The binder covered a largely helical surface of its target, a bacterial protein containing a bacteriophage CI repressor helix-turn-helix domain. It was a minibinder of 65 residues arranged in three helices.

Target sequence: MPRKYSDINEIARRIIALSALYPTNRAFLDKCGITNHSLITDLKKRRIKNPGADILVKVVKGSGCSGSWLLTGHGNMFDKATTYIEEEVGVSYIMIKETSNLIDEFEKRIESDDCELTDDLQLKISKLMVKILERRMAKELQ

Starting binder: SSLRAALRHMRRAIRVARELGSPSDYEIILLHAFDNFVEHHGLEVTAEERRKALEILREIAEALQ

Predicted complex (target, then binder):
């Protein structure tokens, strides 16, 4: 079965997807130790079709992705060994109460499409991220 | 605003999960996105905060399925 030339670009597509898991392209590239600051743009514009092995090694080491997935697209993007163990049953009760408050607002939107179905949860995680950021900034002022 | 930036980041991560992940990967992909945001901003996250974040991300992953 002939391969389309787009199959050659699948590694580039996966690198671009990994970069989207970082706040900025620069954050991704810095984490990977990649000094070509335009790499992601070059991949998107097809200026680089096949990243070299040096880049691939840096991406795996920096992002923590599975090398097998990066090269083949098969398997999990990340190894499941990064799964964390929950310690607290009582905290689950507390989170259920907080979810109930969000569920009331969520129920007002259930007639929406799938993107709106997760909007309240997206806002909830984003507010937690901001709360943590604000705590760091307050600590730095001390 | 910082909230707009955080929301944009997590929305991009959700898109990556749906386009390139399988349902079994959604939680792990979203957790990586959360950790990358934390690291980028030099944040120190308590165990309770990380566990709370994981519970929210798990709910998102379930809702996406």
């Amino acid at each position: 079965m002939p391969r389309k030339y787009s199959d050659i670009n699948e590694i580039a597509r996966r690198i671009i997807a990994l970069s989207a898991l970082y706040p900025t392209n620069r954050a991704f590239l810095d984490k990977c130790g990649i000094t070509n600051h335009s790499l992601i743009t070059d991949l998107k514009k097809r200026r680089i079709k096949n990243p070299g092995a040096d880049i691939l090694v840096k991406v795996v080491k920096g992002s923590g992705c599975s090398g097998s997935w990066l090269l083949t697209g098969h398997g999990n993007m990340f190894d499941k060994a990064t799964t964390y163990i929950e310690e607290e049953v009582g905290v689950s009760y507390i989170m259920i109460k907080e979810t109930s408050n969000l569920i009331d607002e969520f129920e007002k939107r259930i007639e929406s499409d799938d993107c709106e179905l997760t909007d309240d949860l997206q806002l909830k995680i984003s507010k937690l991220m901001v709360k943590i950021l604000e705590r760091r900034m307050a600590k730095e002022l001390q | 605003s910082s909230l707009r930036a955080a929301l944009r980041h997590m929305r991009r991560a959700i898109r990556v999960a749906r386009e390139l992940g399988s349902p079994s990967d959604y939680e792990i992909i979203l957790l990586h996105a959360f950790d990358n945001f934390v690291e980028h901003h030099g944040l120190e996250v308590t165990a309770e905060e990380r566990r709370k974040a994981l519970e929210i991300l798990r709910e998102i992953a379930e809702a996406l399925q």

One part of the surface comprised target Ala17 to Lys31 and the loop around Met77 and Phe78; the other ran along a helix from Leu121 to Arg136. The binder's first two helices reached both parts, while its third lay against the latter. Each variant was compared with the reference, the best design up to that point. All structures and effects described here came from computational models, and none was checked by experiment.

The edit p.Arg18Lys, in the first helix, left predicted affinity essentially unchanged. Neither side chain made a lasting contact with the target, and the positive charge was conserved. The starting design remained the reference.

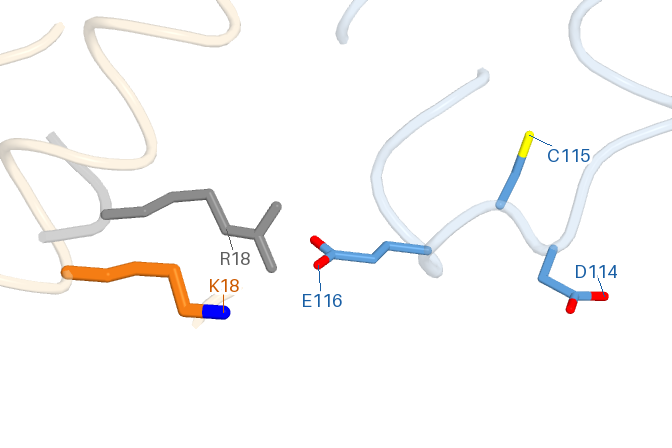
The p.Arg18Lys site, with the old side chain in gray, the new one in orange, and target Asp114, Cys115 and Glu116 in blue. Here and below, any dashes link polar atoms that lie close in one sampled model; some don't hold up in repeat predictions, and the text doesn't count them.

With p.Ala63Phe, in the third helix, predicted affinity fell, and the edit was discarded. Alanine had only grazed target Leu117, Thr118 and Leu121, whereas phenylalanine packed against the latter two. The binder shifted, gaining some contacts but losing packing between its first helix and target Gln122, Ser126 and Lys127. Accommodating the ring may have cost more than it contributed.

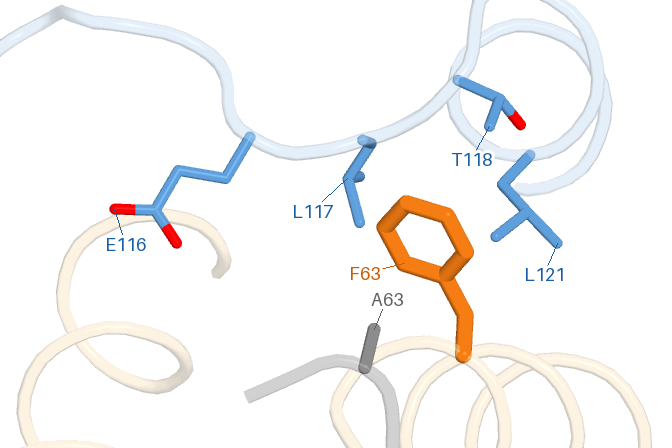
The p.Ala63Phe site beside target Glu116, Leu117, Thr118 and Leu121.

Predicted affinity held steady after p.Phe34Ile in the second helix, which was not adopted. Phenylalanine had rested on target Ile125 and Met129, but isoleucine found no consistent partner. The binder moved, loosening some first-helix contacts while bringing its Val38, Ala53 and Ile60 against target Ile132, Leu128 and Ile125, respectively, perhaps in compensation.

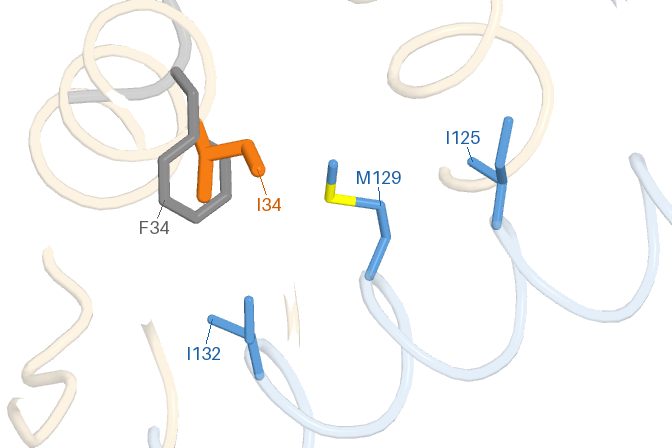
The p.Phe34Ile site with target Ile125, Met129 and Ile132.

In the same helix, p.Ile29Arg caused a steep fall in predicted affinity and was rejected. Isoleucine had nestled against target Leu21, Met77 and Phe78; with arginine, the binder could not be placed reliably. A long, charged side chain was probably ill suited to this hydrophobic patch.

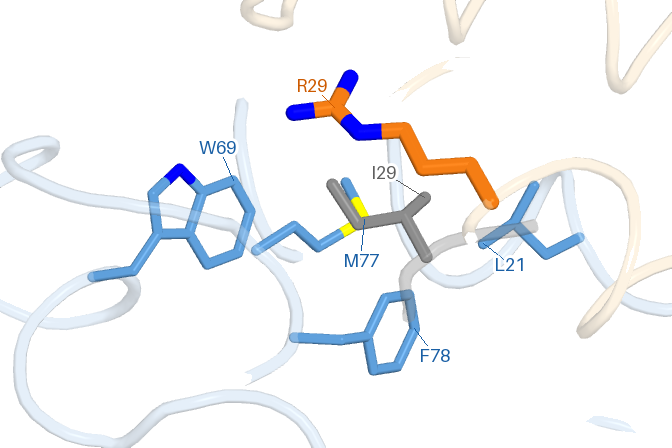
The p.Ile29Arg site with target Leu21, Trp69, Met77 and Phe78.

Near the end of the second helix, p.His40Phe raised predicted affinity and became part of the reference. Both rings lay against target Pro23 and Ala27, nonpolar residues that plausibly suited the more hydrophobic phenylalanine. Changes elsewhere may also have contributed: binder His32 gained a hydrogen bond to target Thr83 and binder Arg50 a salt bridge to target Glu87, although binder Phe37 lost contact with target Pro23.

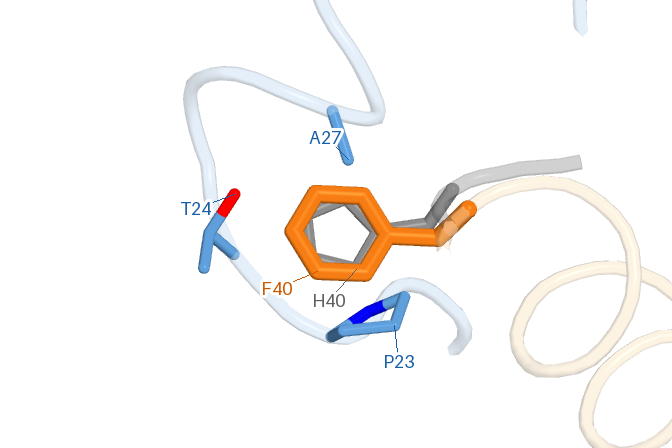
The p.His40Phe site beside target Pro23, Thr24 and Ala27.

The first-helix edit p.Leu7Ile made no appreciable difference to predicted affinity and was not kept. Leucine had packed against target Gln122 and Ser126, with a backbone hydrogen bond to the serine. Isoleucine lost that packing, and the bond moved to target Gln122. Renewed contact between binder Phe37 and target Pro23 may have offset the loss.

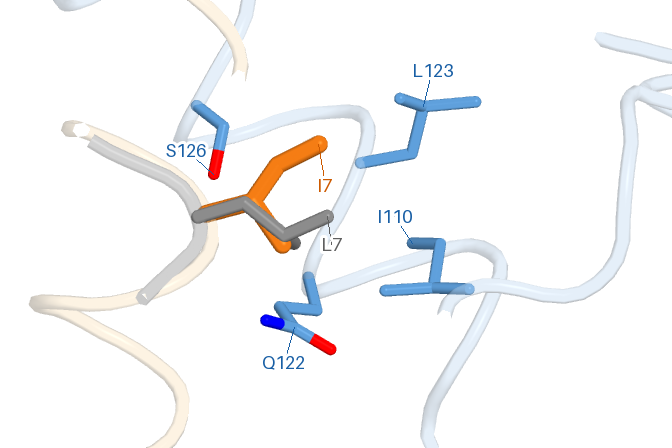
The p.Leu7Ile site with target Ile110, Gln122, Leu123 and Ser126.

With p.Ile28Glu, in the second helix, predicted affinity rose, and this variant became the reference. Isoleucine had touched target Phe78, Lys80 and Thr83, of which glutamate retained only Phe78. Binder Ser24 gained a hydrogen bond to target Asn76, while other binder residues lost contacts with target Thr83, Tyr84 and Glu87. These changes did not clearly explain the rise, and no salt bridge appeared between the glutamate and target Lys80.

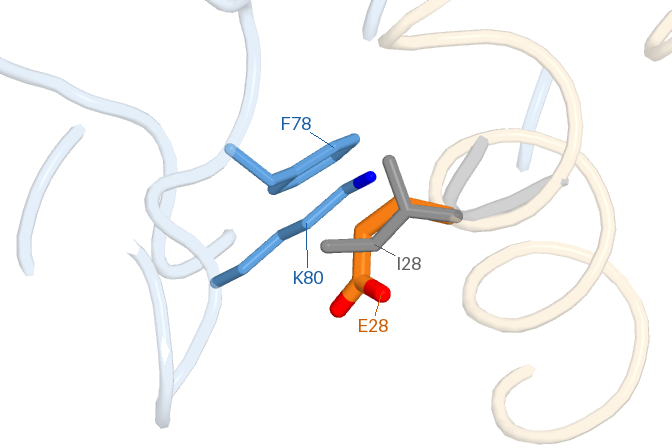
The p.Ile28Glu site with target Phe78 and Lys80, the previous binder superimposed on the new pose.

Introducing p.Ala13His into the first helix lowered predicted affinity sharply, so alanine stayed. Its methyl group had lightly brushed target Ala20 and Leu21, and the histidine variant yielded no trustworthy arrangement of the complex. The light contact may have concealed a space too tight for a ring.

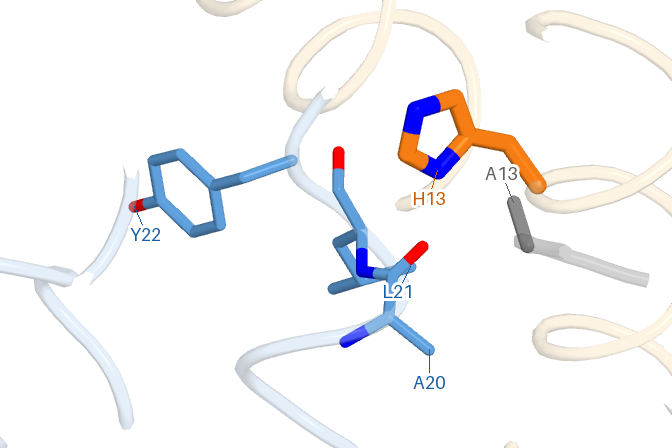
The p.Ala13His site with target Ala20, Leu21 and Tyr22.

When p.Leu7Ile was repeated on the reference now carrying Glu28, predicted affinity fell, and leucine was retained. Packing against target Gln122 and Ser126 again disappeared, although the backbone bond to Ser126 survived and binder Arg11 gained packing on target Gln122. Isoleucine, which branches closer to the backbone, seemed to fit less closely in both variants, at a cost that may have depended on the surrounding interface.

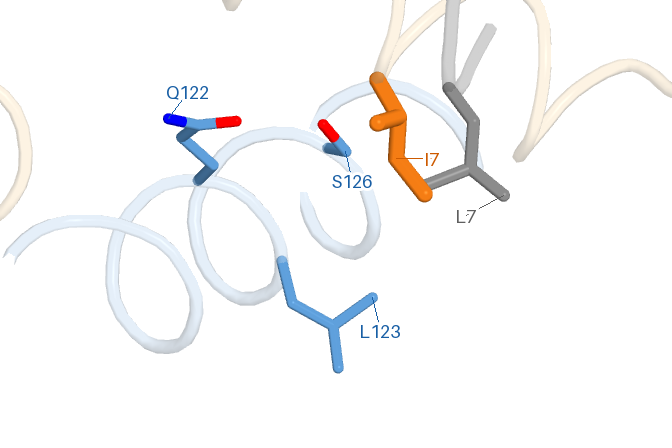
The p.Leu7Ile site with target Gln122, Leu123 and Ser126.

Further along the first helix, p.Val16Ile produced a large drop in predicted affinity and was set aside. Isoleucine kept valine's contacts with target Ala17, Leu21 and Met77 and added Ala20. However, binder Ala33 lost its packing on target Leu21, and binder Ser24 its bond to target Asn76. Even one extra methylene group may have overfilled this site.

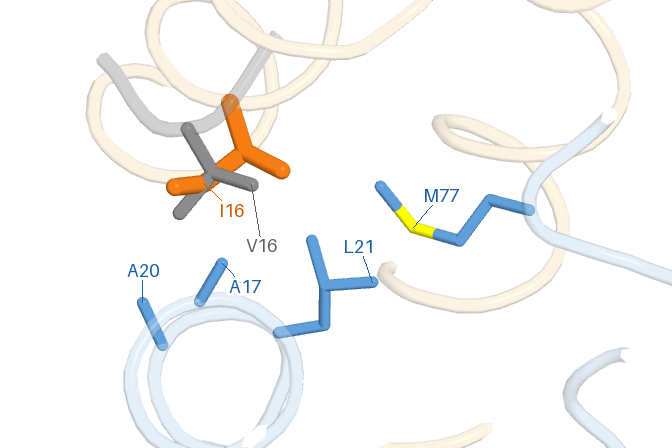
The p.Val16Ile site among target Ala17, Ala20, Leu21 and Met77.

Near the binder's amino terminus, p.Leu3Thr left predicted affinity about level, and the reference stood. Leucine had packed against target Leu123, Ser126, Lys127 and Val130, a surface that the smaller, polar threonine merely skimmed. That packing apparently contributed less than its extent suggested.

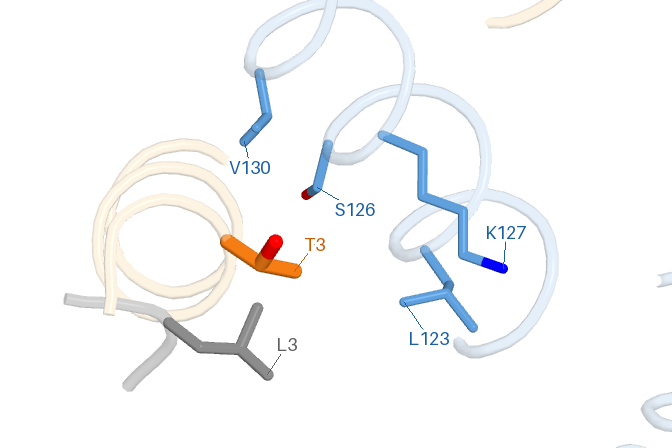
The p.Leu3Thr site with target Leu123, Ser126, Lys127 and Val130.

The variant p.Ser22Thr, in the loop between the first two helices, roughly matched the reference in predicted affinity and did not replace it. Both residues carried a small hydroxyl-bearing side chain and made only glancing contact with target Asn76.

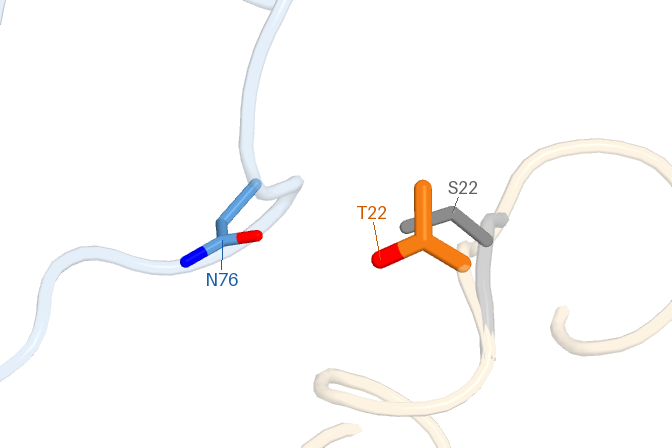
The p.Ser22Thr site beside target Asn76.

Predicted affinity scarcely moved with p.Tyr26Lys, in the second helix, and the edit was dropped. Neither residue engaged the target steadily, which probably explained why a charged side chain could replace an aromatic one. Nearby, binder Ser22 gained a hydrogen bond to target Asn76, while binder Leu20 lost contact with target Ala17.

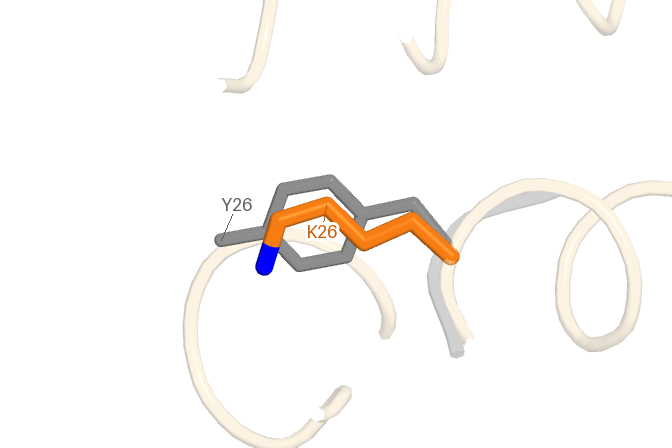
The p.Tyr26Lys site, with the previous binder superimposed on the new pose and no target residue near enough to draw.

The loop edit p.Ser22Pro raised predicted affinity and was carried into the reference. Proline made no persistent target contact, where serine had grazed target Asn76. Binder Leu20 took over from Val16 in contacting target Met77, and hydrogen bonds to target Asn76 and Arg136 were lost. The contacts offered no clear explanation, but proline restricts the backbone and may have favored a useful loop conformation.

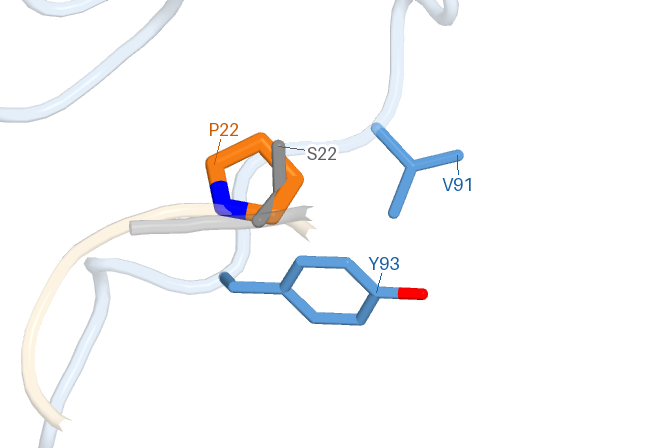
The p.Ser22Pro site with target Val91 and Tyr93, the previous binder superimposed on the new pose.

In the third helix, p.Ile56Gln lowered predicted affinity and was rejected. Glutamine preserved isoleucine's packing against target Lys124 and Ile125 and added a hydrogen bond to the latter's backbone. That bond may not have repaid the cost of withdrawing a polar amide from water.

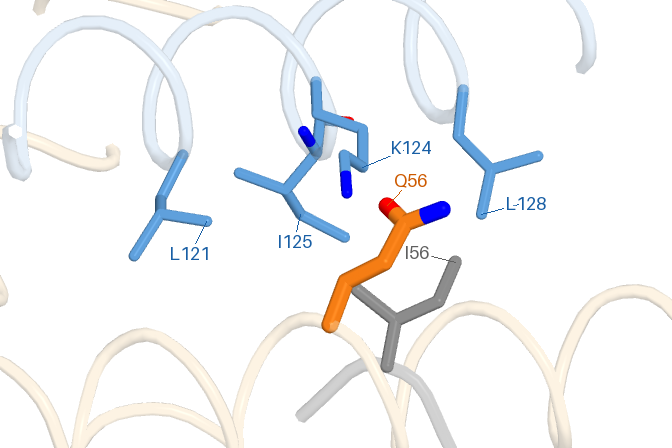
The p.Ile56Gln site with target Leu121, Lys124, Ile125 and Leu128.

After p.Ala63Gln, predicted affinity fell, leaving the reference in place. Alanine had made only faint contact with target Thr118, whereas glutamine packed against target Leu117 and Leu121. Since both an aromatic and a polar replacement added contacts here yet fared worse, size was the likelier obstacle.

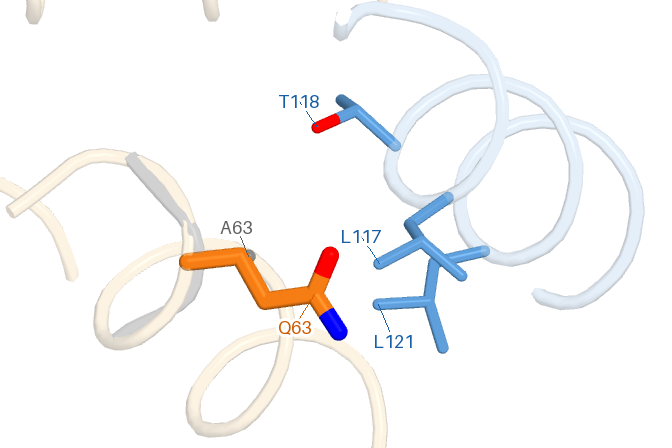
The p.Ala63Gln site with target Leu117, Thr118 and Leu121, the previous binder superimposed on the new pose.

The best design overall combined p.His40Phe, p.Ile28Glu and p.Ser22Pro. Its predicted affinity was far above that of the starting binder, and its interface was modelled with confidence.

Final binder: SSLRAALRHMRRAIRVARELGPPSDYEEILLHAFDNFVEFHGLEVTAEERRKALEILREIAEALQ

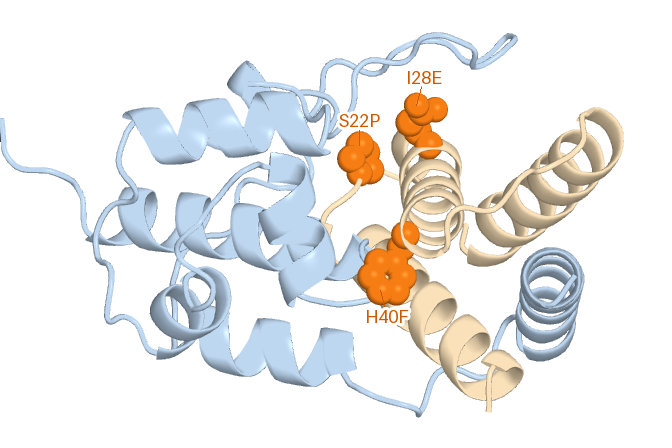
The whole final complex, with the target in pale blue, the binder in pale orange, and the side chains that differ from the start as orange spheres.

Overall, the predictions favored closely sized hydrophobic side chains on the patch around target Leu21: valine at binder position 16 and isoleucine at 29, with a small alanine at 13. They also favored binder Phe40 against target Pro23 and Ala27, Glu28 beside target Phe78, and Pro22 in the binder's first loop. Along the target helix bearing Ile125, they preferred leucine at binder position 7, at least once Glu28 was present, nonpolar isoleucine at 56 and alanine at 63. Binder Met10 and Leu43 supplied further packing, and binder Glu39 and Glu49 formed salt bridges with target Lys31 and Arg135, though none was varied. Binder positions 3, 18, 26 and 34 tolerated the single replacement tried at each. What the predictions disfavored was added bulk at 13, 16 or 63, arginine at 29 and a polar amide at 56, even where the new side chain made additional contacts.